# Mutating a nanobody against PqqD

The target was coenzyme PQQ synthesis protein D (PqqD) from Sanguibacter keddieii.

Target sequence: MKYILSDSVAMTRTDYGYVILDTRKSKYFQVNAVAGEMLKLLASGRCVSDVAQSVADTYDIPGTRVLRDLEALISEALGACIIEQVSE

Starting nanobody, numbered sequentially along the chain: QVQLQESGGGLVQAGGSLRLSCAASGRTSDLNNVGWFRQAPGKEREFVAAVMLSSGSTYYADSVKGRFTISRDNAKNTVFLQMNSLKPEDTAVYYCAGSTSLLLNVEEEYFDYWGKGTQVTVSS

Here is the predicted structure of the unmutated complex.
Amino acid sequence: MKYILSDSVAMTRTDYGYVILDTRKSKYFQVNAVAGEMLKLLASGRCVSDVAQSVADTYDIPGTRVLRDLEALISEALGACIIEQVSE
Amino acid sequence: QVQLQESGGGLVQAGGSLRLSCAASGRTSDLNNVGWFRQAPGKEREFVAAVMLSSGSTYYADSVKGRFTISRDNAKNTVFLQMNSLKPEDTAVYYCAGSTSLLLNVEEEYFDYWGKGTQVTVSS
């Protein structure tokens, strides 16, 4: 499965993470740095397993925790219309 | 399931301070965000402040910036709201709210767990 950022969404790096602006809804979300990197890597076209491995290595986080958080993030981001699922 | 319990509310003179506590119990490893909301008589419940438990990052409503500070003690599963320079307009029932989402949004529909509330009354 692959994902892209919704056309109405912009991500901006902050000191402590990312702000995600939905310009269509005039709403924003805040995520920590790890979650923001997960979203960026997903939106670059990487598969879920590659994103999880990259994040686990970069931040020295156990792979089982990274995968759990990544799956939850995908579900939440889909529900908030931050990302969209695309066919491979 | 997560249970949230507020404490520290009460009566205080304008200009005074109070510190609210929110103790979390149950499946607290699932909590990612904790926030404070308040509801004054005759008004809709409104966002006050929130913290991401993983990073300590904070967010505040404009009406409380500079006066209120949210903080956390993850080891004790407790979040605090330090309220300084209190005004009569801060009078409300204050609710602790919890979210399992990795996305922090300040609208109340993004919070899954709620405490019973604690009354804060600021006299002039």
């Amino acid at each position: 499965m692959k994902y892209i950022l919704s056309d109405s969404v912009a991500m901006t790096r902050t000191d402590y993470g990312y702000v995600i602006l939905d310009t269509r809804k005039s709403k924003y979300f805040q995520v920590n740095a790890v979650a923001g990197e997960m979203l960026k890597l997903l939106a670059s076209g990487r598969c879920v397993s590659d994103v999880a491995q990259s994040v686990a290595d970069t931040y020295d986080i156990p792979g089982t925790r990274v995968l759990r958080d990544l799956e939850a993030l995908i579900s939440e981001a889909l529900g908030a219309c931050i990302i969209e699922q695309v066919s491979e | 399931q997560v249970q949230l319990q507020e404490s520290g509310g009460g009566l205080v003179q304008a200009g005074g301070s109070l510190r609210l506590s929110c103790a979390a119990s149950g499946r607290t490893s699932d909590l990612n965000n904790v926030g404070w909301f308040r509801q004054a008589p005759g008004k809709e419940r409104e966002f006050v402040a929130a913290v991401m438990l993983s990073s300590g990052s904070t967010y505040y409503a404009d009406s409380v910036k500079g006066r209120f500070t949210i903080s956390r003690d993850n080891a004790k599963n407790t979040v605090f709201l330090q309220m300084n320079s209190l005004k009569p307009e801060d009078t409300a029932v204050y609710y602790c709210a919890g979210s399992t989402s990795l996305l922090l949004n300040v609208e109340e529909e993004y919070f899954d767990y709620w405490g019973k509330g604690t009354q804060v009354t600021v006299s002039s």

All structures and outcomes here were predicted by computer, and none has been tested experimentally.

## Candidate 1: S54N

The starting nanobody served as the baseline. Its Ser54, in CDR2, formed a hydrogen bond with the target's Asn32, and S54N replaced the hydroxyl with a larger amide. The candidate scored below the baseline and was dropped. Its placement on the target was too uncertain to assign contacts. Asparagine can also form hydrogen bonds, but its reach and geometry may not have suited this partner.

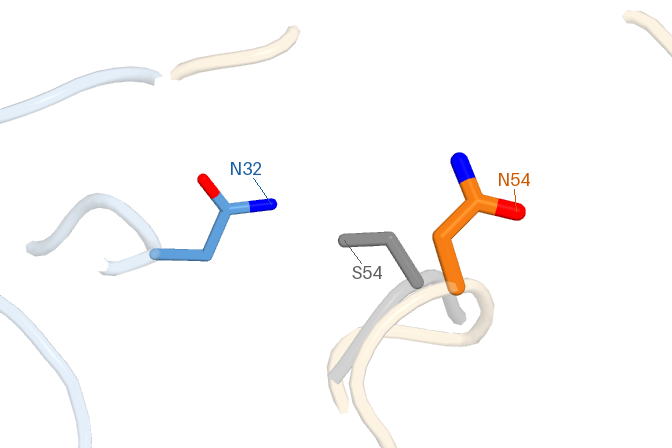
Close-up of S54N near Asn32, with the old side chain in gray, the new one in orange and target residues in blue. Each close-up shows one of several predicted models, with close polar atoms joined by dashes; the description keeps to bonds found in a majority of the models.

## Candidate 2: Y110F

Y110F removed the hydroxyl from Tyr110, a CDR3 residue that rested against the target's Phe29. The score was essentially unchanged, and the baseline stayed. Phe110 made the same contact, suggesting that the aromatic ring mattered more than the hydroxyl.

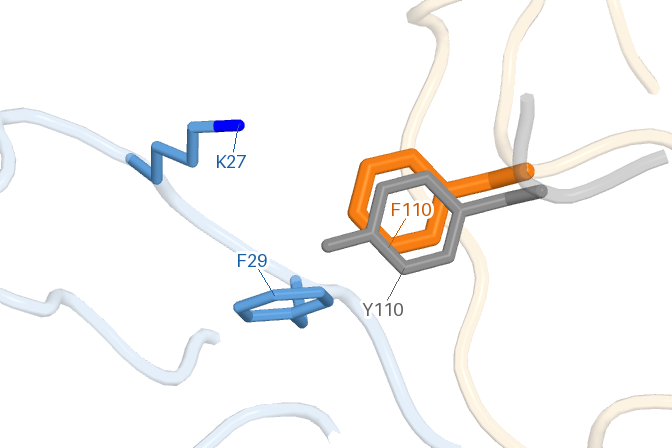
Y110F with target residues Lys27 and Phe29.

## Candidate 3: L103V

Leu103 in CDR3 nestled among the target's Phe29, Leu73, Glu76 and Ile82, a largely hydrophobic patch between strand and helix. L103V shortened it by a carbon. This was computed to be unfavorable and was not kept. No reliable binding arrangement emerged, possibly because valine could not reach far enough to fill the patch.

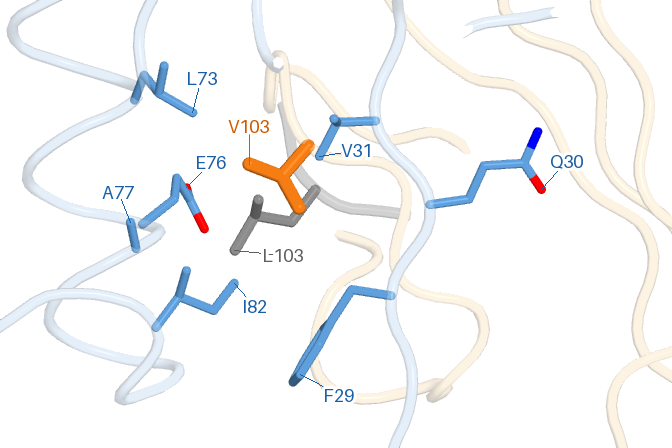
L103V with nearby target residues, including Phe29, Leu73, Glu76 and Ile82.

## Candidate 4: S54A

S54A removed the hydroxyl from the nanobody's Ser54, the hydrogen-bond partner of the target's Asn32, while keeping the side chain small. The candidate underperformed in silico and was set aside. The modelled complex was uncertain. Since alanine adds no bulk, the missing hydroxyl was the likeliest cause.

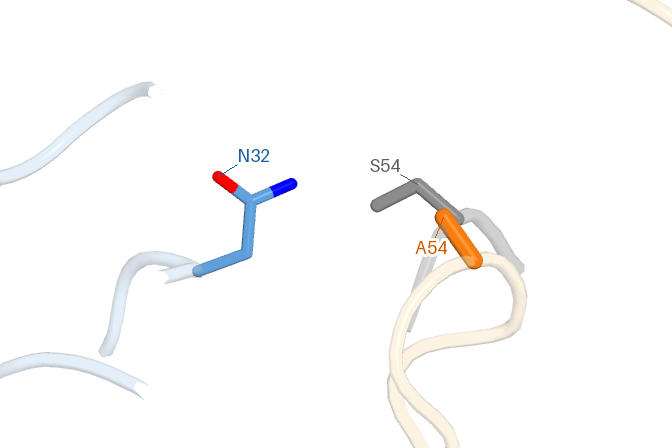
S54A beside the target's Asn32.

## Candidate 5: L103I

L103I exchanged Leu103 for its isomer, where it met the target's Phe29, Leu73, Glu76 and Ile82. The result was a predicted loss, so leucine stayed. The nanobody could not be positioned with any certainty. Isoleucine matches leucine in size but, like valine, branches next to the backbone, which suggested that shape counted here as well as hydrophobicity.

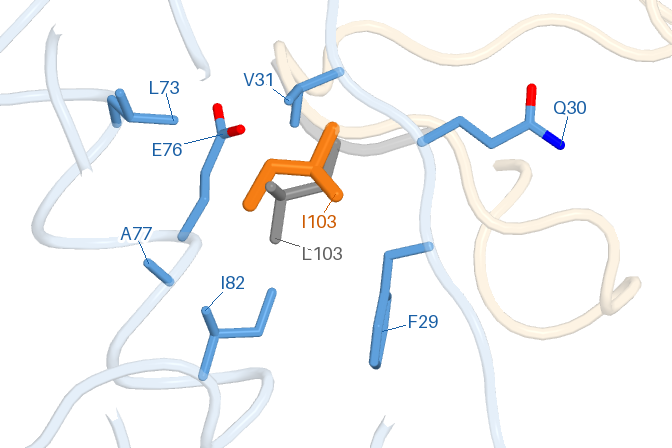
L103I among target residues including Phe29, Leu73, Glu76 and Ile82.

## Candidate 6: S57N

Ser57 in CDR2 lay against Tyr16, in a loop of the target, and S57N gave it a longer polar side chain. The candidate scored about level with the baseline and was not adopted. Its predicted orientation was unreliable, so the contacts could not explain the tie.

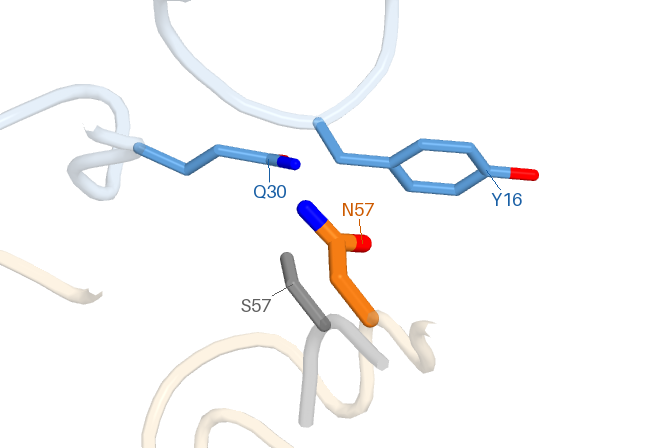
S57N with target residues Tyr16 and Gln30.

## Candidate 7: S54G

S54G removed the whole side chain of Ser54, which hydrogen-bonded to the target's Asn32. It scored below the baseline and was discarded. The prediction settled on no dependable complex. Like alanine, glycine has no hydroxyl to offer, and it may also have loosened CDR2.

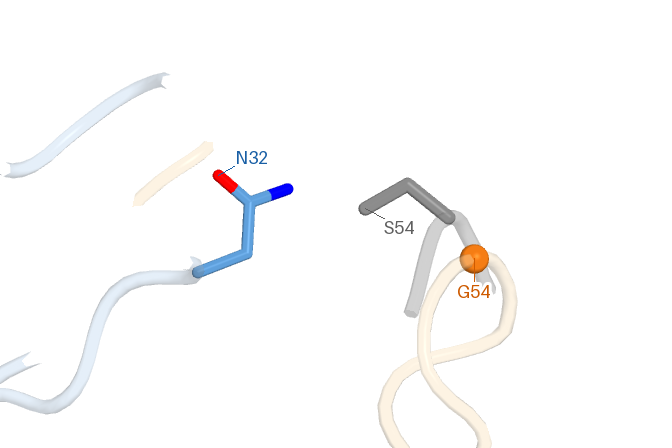
S54G near Asn32 of the target.

## Candidate 8: N105D

Asn105 in CDR3 formed a hydrogen bond with the backbone of the target's Tyr28 and touched Phe29. N105D kept its shape but added a negative charge. The mutation was computed to be unfavorable, and the baseline stood. The new contacts could not be trusted. A carboxylate is costly to shield from water and cannot normally donate a hydrogen bond, so it may have fitted poorly against the strand's backbone and aromatic ring.

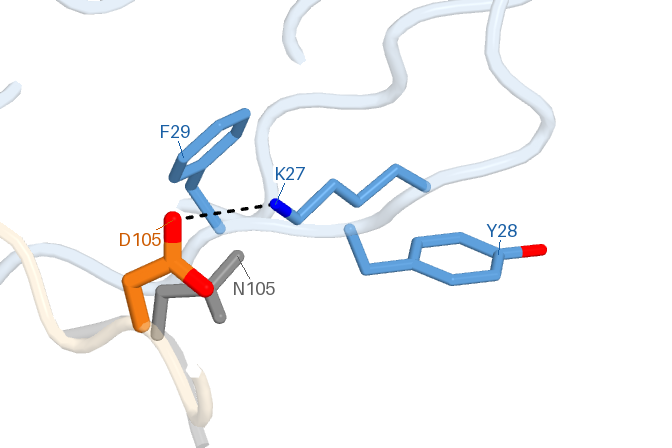
N105D with the target's Lys27, Tyr28 and Phe29.

## Candidate 9: L103N

L103N put a polar amide in place of Leu103, the neighbor of the target's Phe29, Leu73, Glu76 and Ile82. The candidate underperformed the baseline in silico and was dropped. Its docking was poorly defined. Asparagine branches at the same point as leucine, so the result suggested that a similar outline was insufficient without a nonpolar surface.

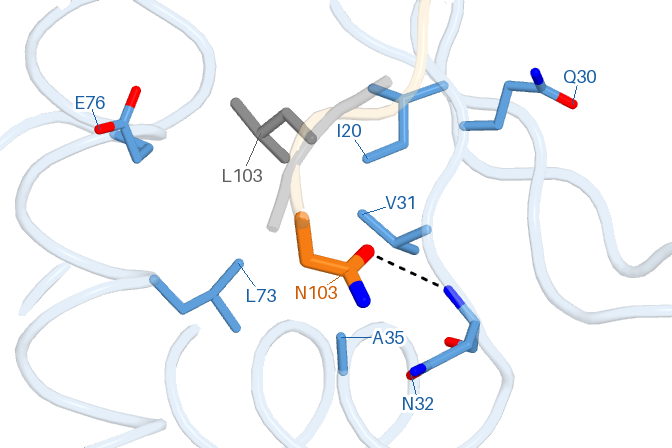
L103N with surrounding target residues, including Val31, Leu73 and Glu76.

## Candidate 10: L102E

Leu102 in CDR3 lay along a target helix, touching Asp69, Ala72 and Leu73. L102E made it acidic. A predicted loss followed, and the mutation was not kept. No trustworthy interface was obtained. Glutamate would probably have been repelled by the target's Asp69 and nearby Glu76, while covering Ala72 and Leu73 less well.

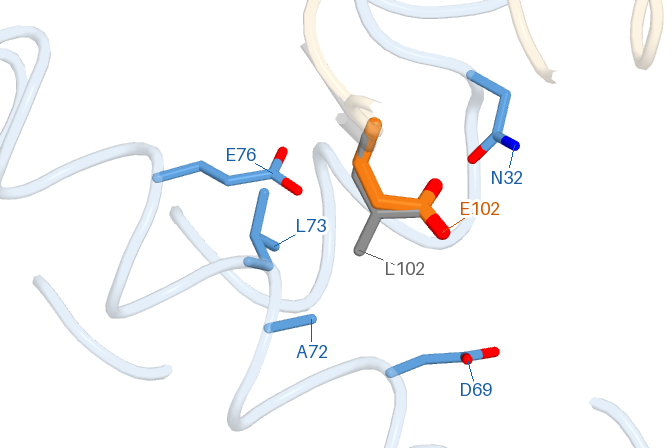
L102E with target residues including Asp69, Ala72, Leu73 and Glu76.

## Candidate 11: N105S

N105S placed a smaller, neutral side chain at Asn105, which touched the target's Phe29 and hydrogen-bonded to the backbone of Tyr28. The candidate scored far above the baseline and replaced it.

Ser105 kept the Phe29 contact but gave up the hydrogen bond. Elsewhere, the nanobody's Ser57 gained a hydrogen bond to the target's Gln30, and its Tyr110 came into contact with Ala80. The smaller residue may have let the nanobody settle better against the strand, improving contacts in both CDR2 and CDR3. Aspartate, as large as asparagine and charged, would have offered no such relief.

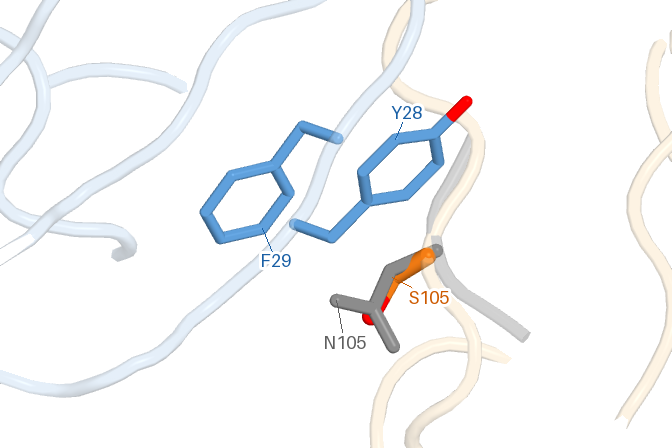
N105S beside the target's Tyr28 and Phe29.

## Candidate 12: L104M

In the baseline, now carrying N105S, Leu104 of CDR3 leaned on the target's Gln30 and shared a backbone-to-backbone hydrogen bond with it. L104M substituted a longer, unbranched side chain. The predicted loss was large, and leucine was retained.

Met104 preserved both interactions, but the nanobody's Ser57 lost its contact with the target's Tyr16 and its hydrogen bond to Gln30. Methionine may have disturbed the seating of CDR2, although the contacts did not clearly account for so large a drop.

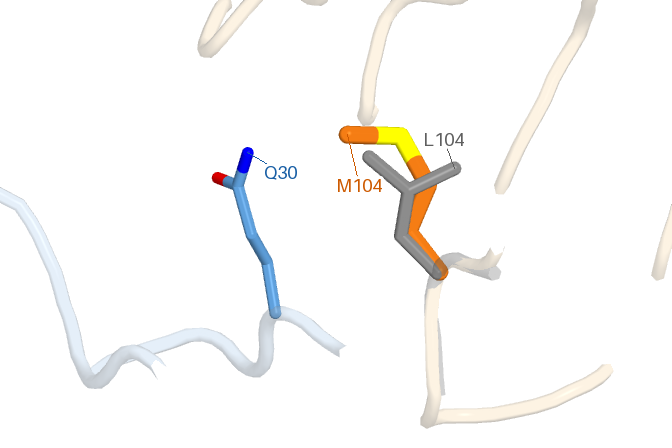
L104M against the target's Gln30.

## Candidate 13: S54L

Ser54 still hydrogen-bonded to the target's Asn32, and S54L replaced it with a bulky hydrophobic residue. The candidate scored far below the baseline and was discarded. Its position on the target could not be established. Leucine has no side-chain group able to form that bond and may also have crowded the target's loop.

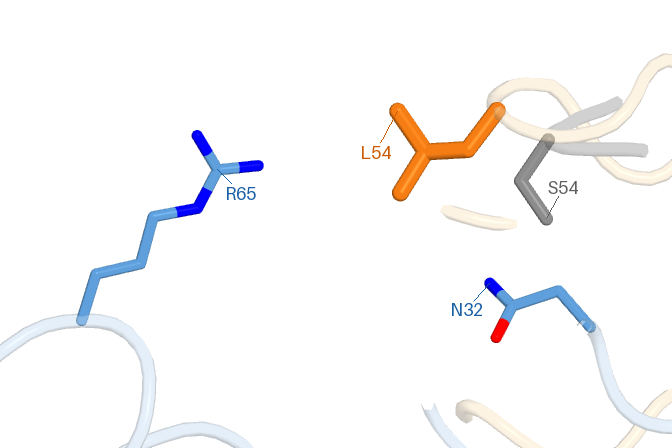
S54L with target residues Asn32 and Arg65.

## Candidate 14: S54A

S54A was applied to the N105S baseline, again removing the hydroxyl that engaged the target's Asn32. It was computed to be strongly unfavorable, so serine stayed. The binding mode was once more unresolved. The improvement from Ser105 evidently had not made this hydroxyl dispensable.

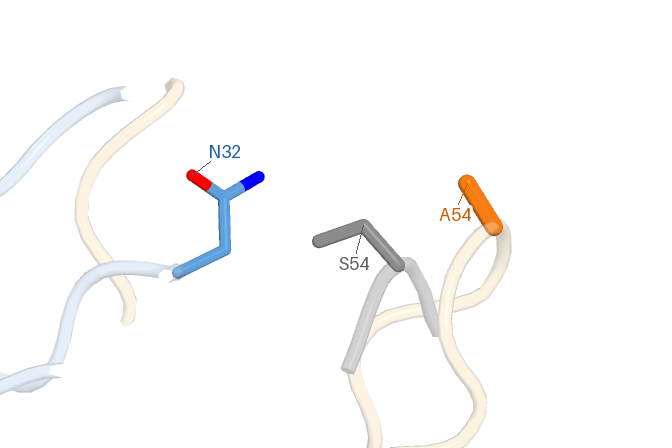
S54A next to Asn32 of the target.

## Candidate 15: Y59F

Tyr59 in CDR2 sat against the target's Tyr28, and Y59F took away its hydroxyl. The candidate underperformed in silico and was not carried forward. Phe59 still touched Tyr28, so the contacts left the loss unexplained. Unlike the same exchange at position 110, this one suggested some role for the hydroxyl.

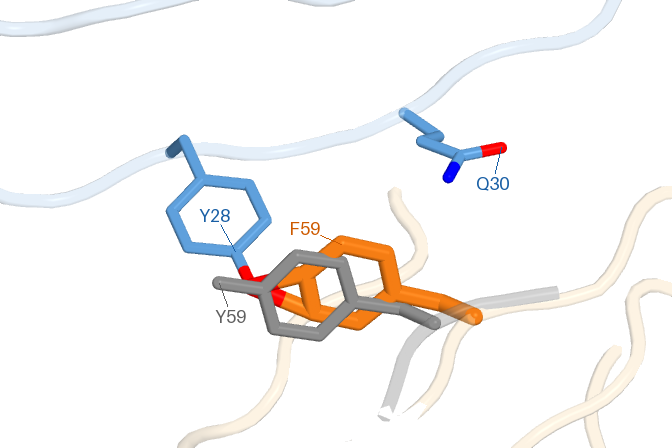
Y59F with the target's Tyr28 and Gln30.

## Candidate 16: L102F

In the baseline, Leu102 touched the target's Asp69 and Leu73, and its backbone hydrogen-bonded to Glu76. L102F introduced an aromatic ring. This gave a predicted gain, and the candidate became the baseline.

Phe102 kept those interactions and also lay against Ala72 and Glu76. The broad ring probably covered more of the helix face, including the room left by the small alanine. Unlike glutamate, it brought no charge to this acidic stretch.

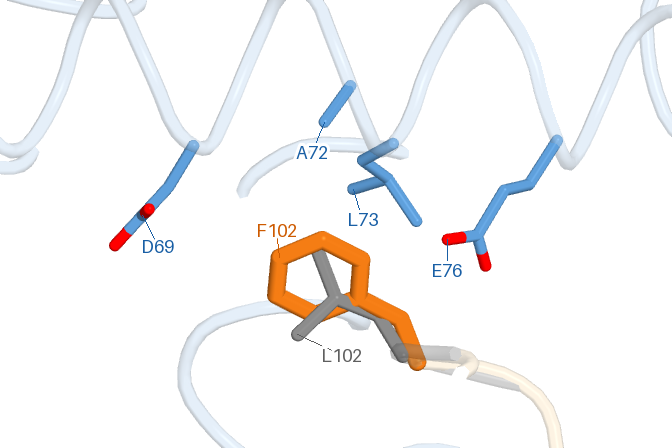
L102F along the target's Asp69, Ala72, Leu73 and Glu76.

## Candidate 17: S57G

With N105S and L102F in place, Ser57 contacted the target's Tyr16 and hydrogen-bonded to Gln30. S57G removed its side chain. The candidate outperformed the baseline in silico and was carried forward.

Gly57 only grazed those residues, but the nanobody's Ser55 now rested against the target's Tyr16 and Asn32. Glycine may have given CDR2 the room or backbone freedom to shift, which asparagine would not have provided. The Ser57 hydrogen bond thus appeared expendable, making its loss a doubtful sole explanation for the L104M result.

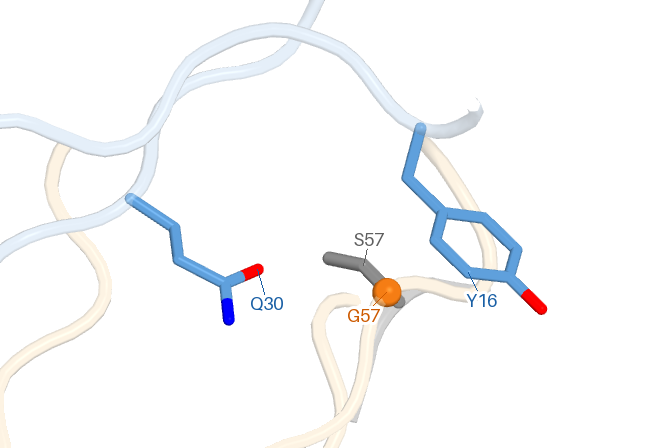
S57G with Tyr16 and Gln30 of the target.

## Candidate 18: L103P

Leu103 touched the target's Phe29, Glu76 and Ile82 in the current baseline. L103P replaced it with proline, whose ring closes onto the backbone. The mutation brought a large predicted loss and was rejected. No credible placement was found. Proline lacks leucine's reach and may also have distorted CDR3, where the backbones of residues 102 and 104 both hydrogen-bonded to the target.

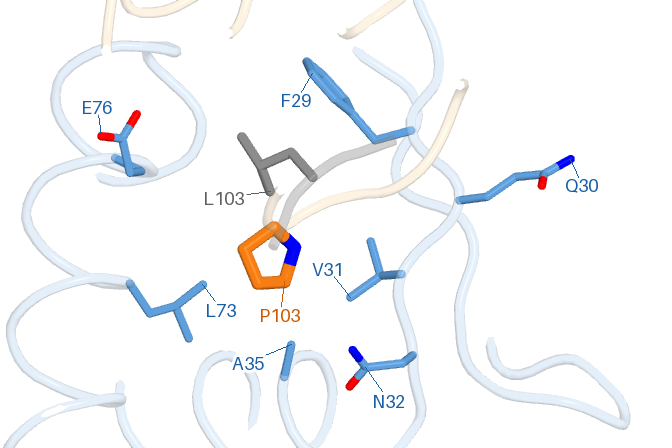
L103P amid target residues including Phe29, Val31, Leu73 and Glu76.

## The final design

The best design was candidate 17, carrying S57G+L102F+N105S. It scored far above the starting nanobody, and its interface was predicted with confidence.

Final sequence: QVQLQESGGGLVQAGGSLRLSCAASGRTSDLNNVGWFRQAPGKEREFVAAVMLSSGGTYYADSVKGRFTISRDNAKNTVFLQMNSLKPEDTAVYYCAGSTSFLLSVEEEYFDYWGKGTQVTVSS

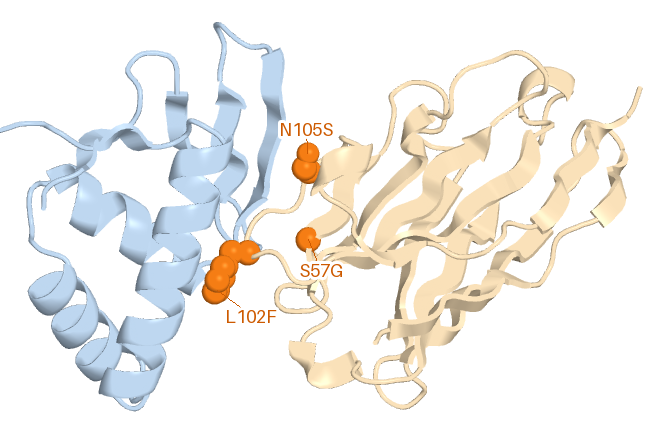
The whole final complex, with the target in pale blue, the nanobody in pale orange and the side chains that differ from the start as orange spheres.

## What the predictions favored against PqqD

CDR3 bridged the target's strand at Lys27 to Val31 and the helix at Asp69 to Ala80. The predictions favored a broad, uncharged ring at nanobody position 102 over the helix, leucine at 103 against Phe29, Glu76 and Ile82, and leucine at 104, whose backbone paired with Gln30. Beside the target's Phe29, they favored a small, neutral serine at 105 and accepted either aromatic residue tested at 110. The nanobody's Ser101 hydrogen-bonded to Glu76 and its Glu107 formed a salt bridge with Lys27, but neither was varied.

In CDR2, the predictions favored serine at 54 for its hydrogen bond to the target's Asn32, glycine at 57, which seemed to bring Ser55 against Tyr16 and Asn32, and tyrosine at 59 against Tyr28. The nanobody's Met52 touched Val31 and Asn32, and its Thr58 made a backbone hydrogen bond to Gln30. These two were also untested.

The predictions argued against acidic residues at nanobody positions 102 and 105, methionine at 104, phenylalanine at 59, and every replacement tried for Ser54 or Leu103. At positions 57 and 105, they favored giving up a hydrogen bond for a smaller residue, probably because the surrounding loops then fitted the target better.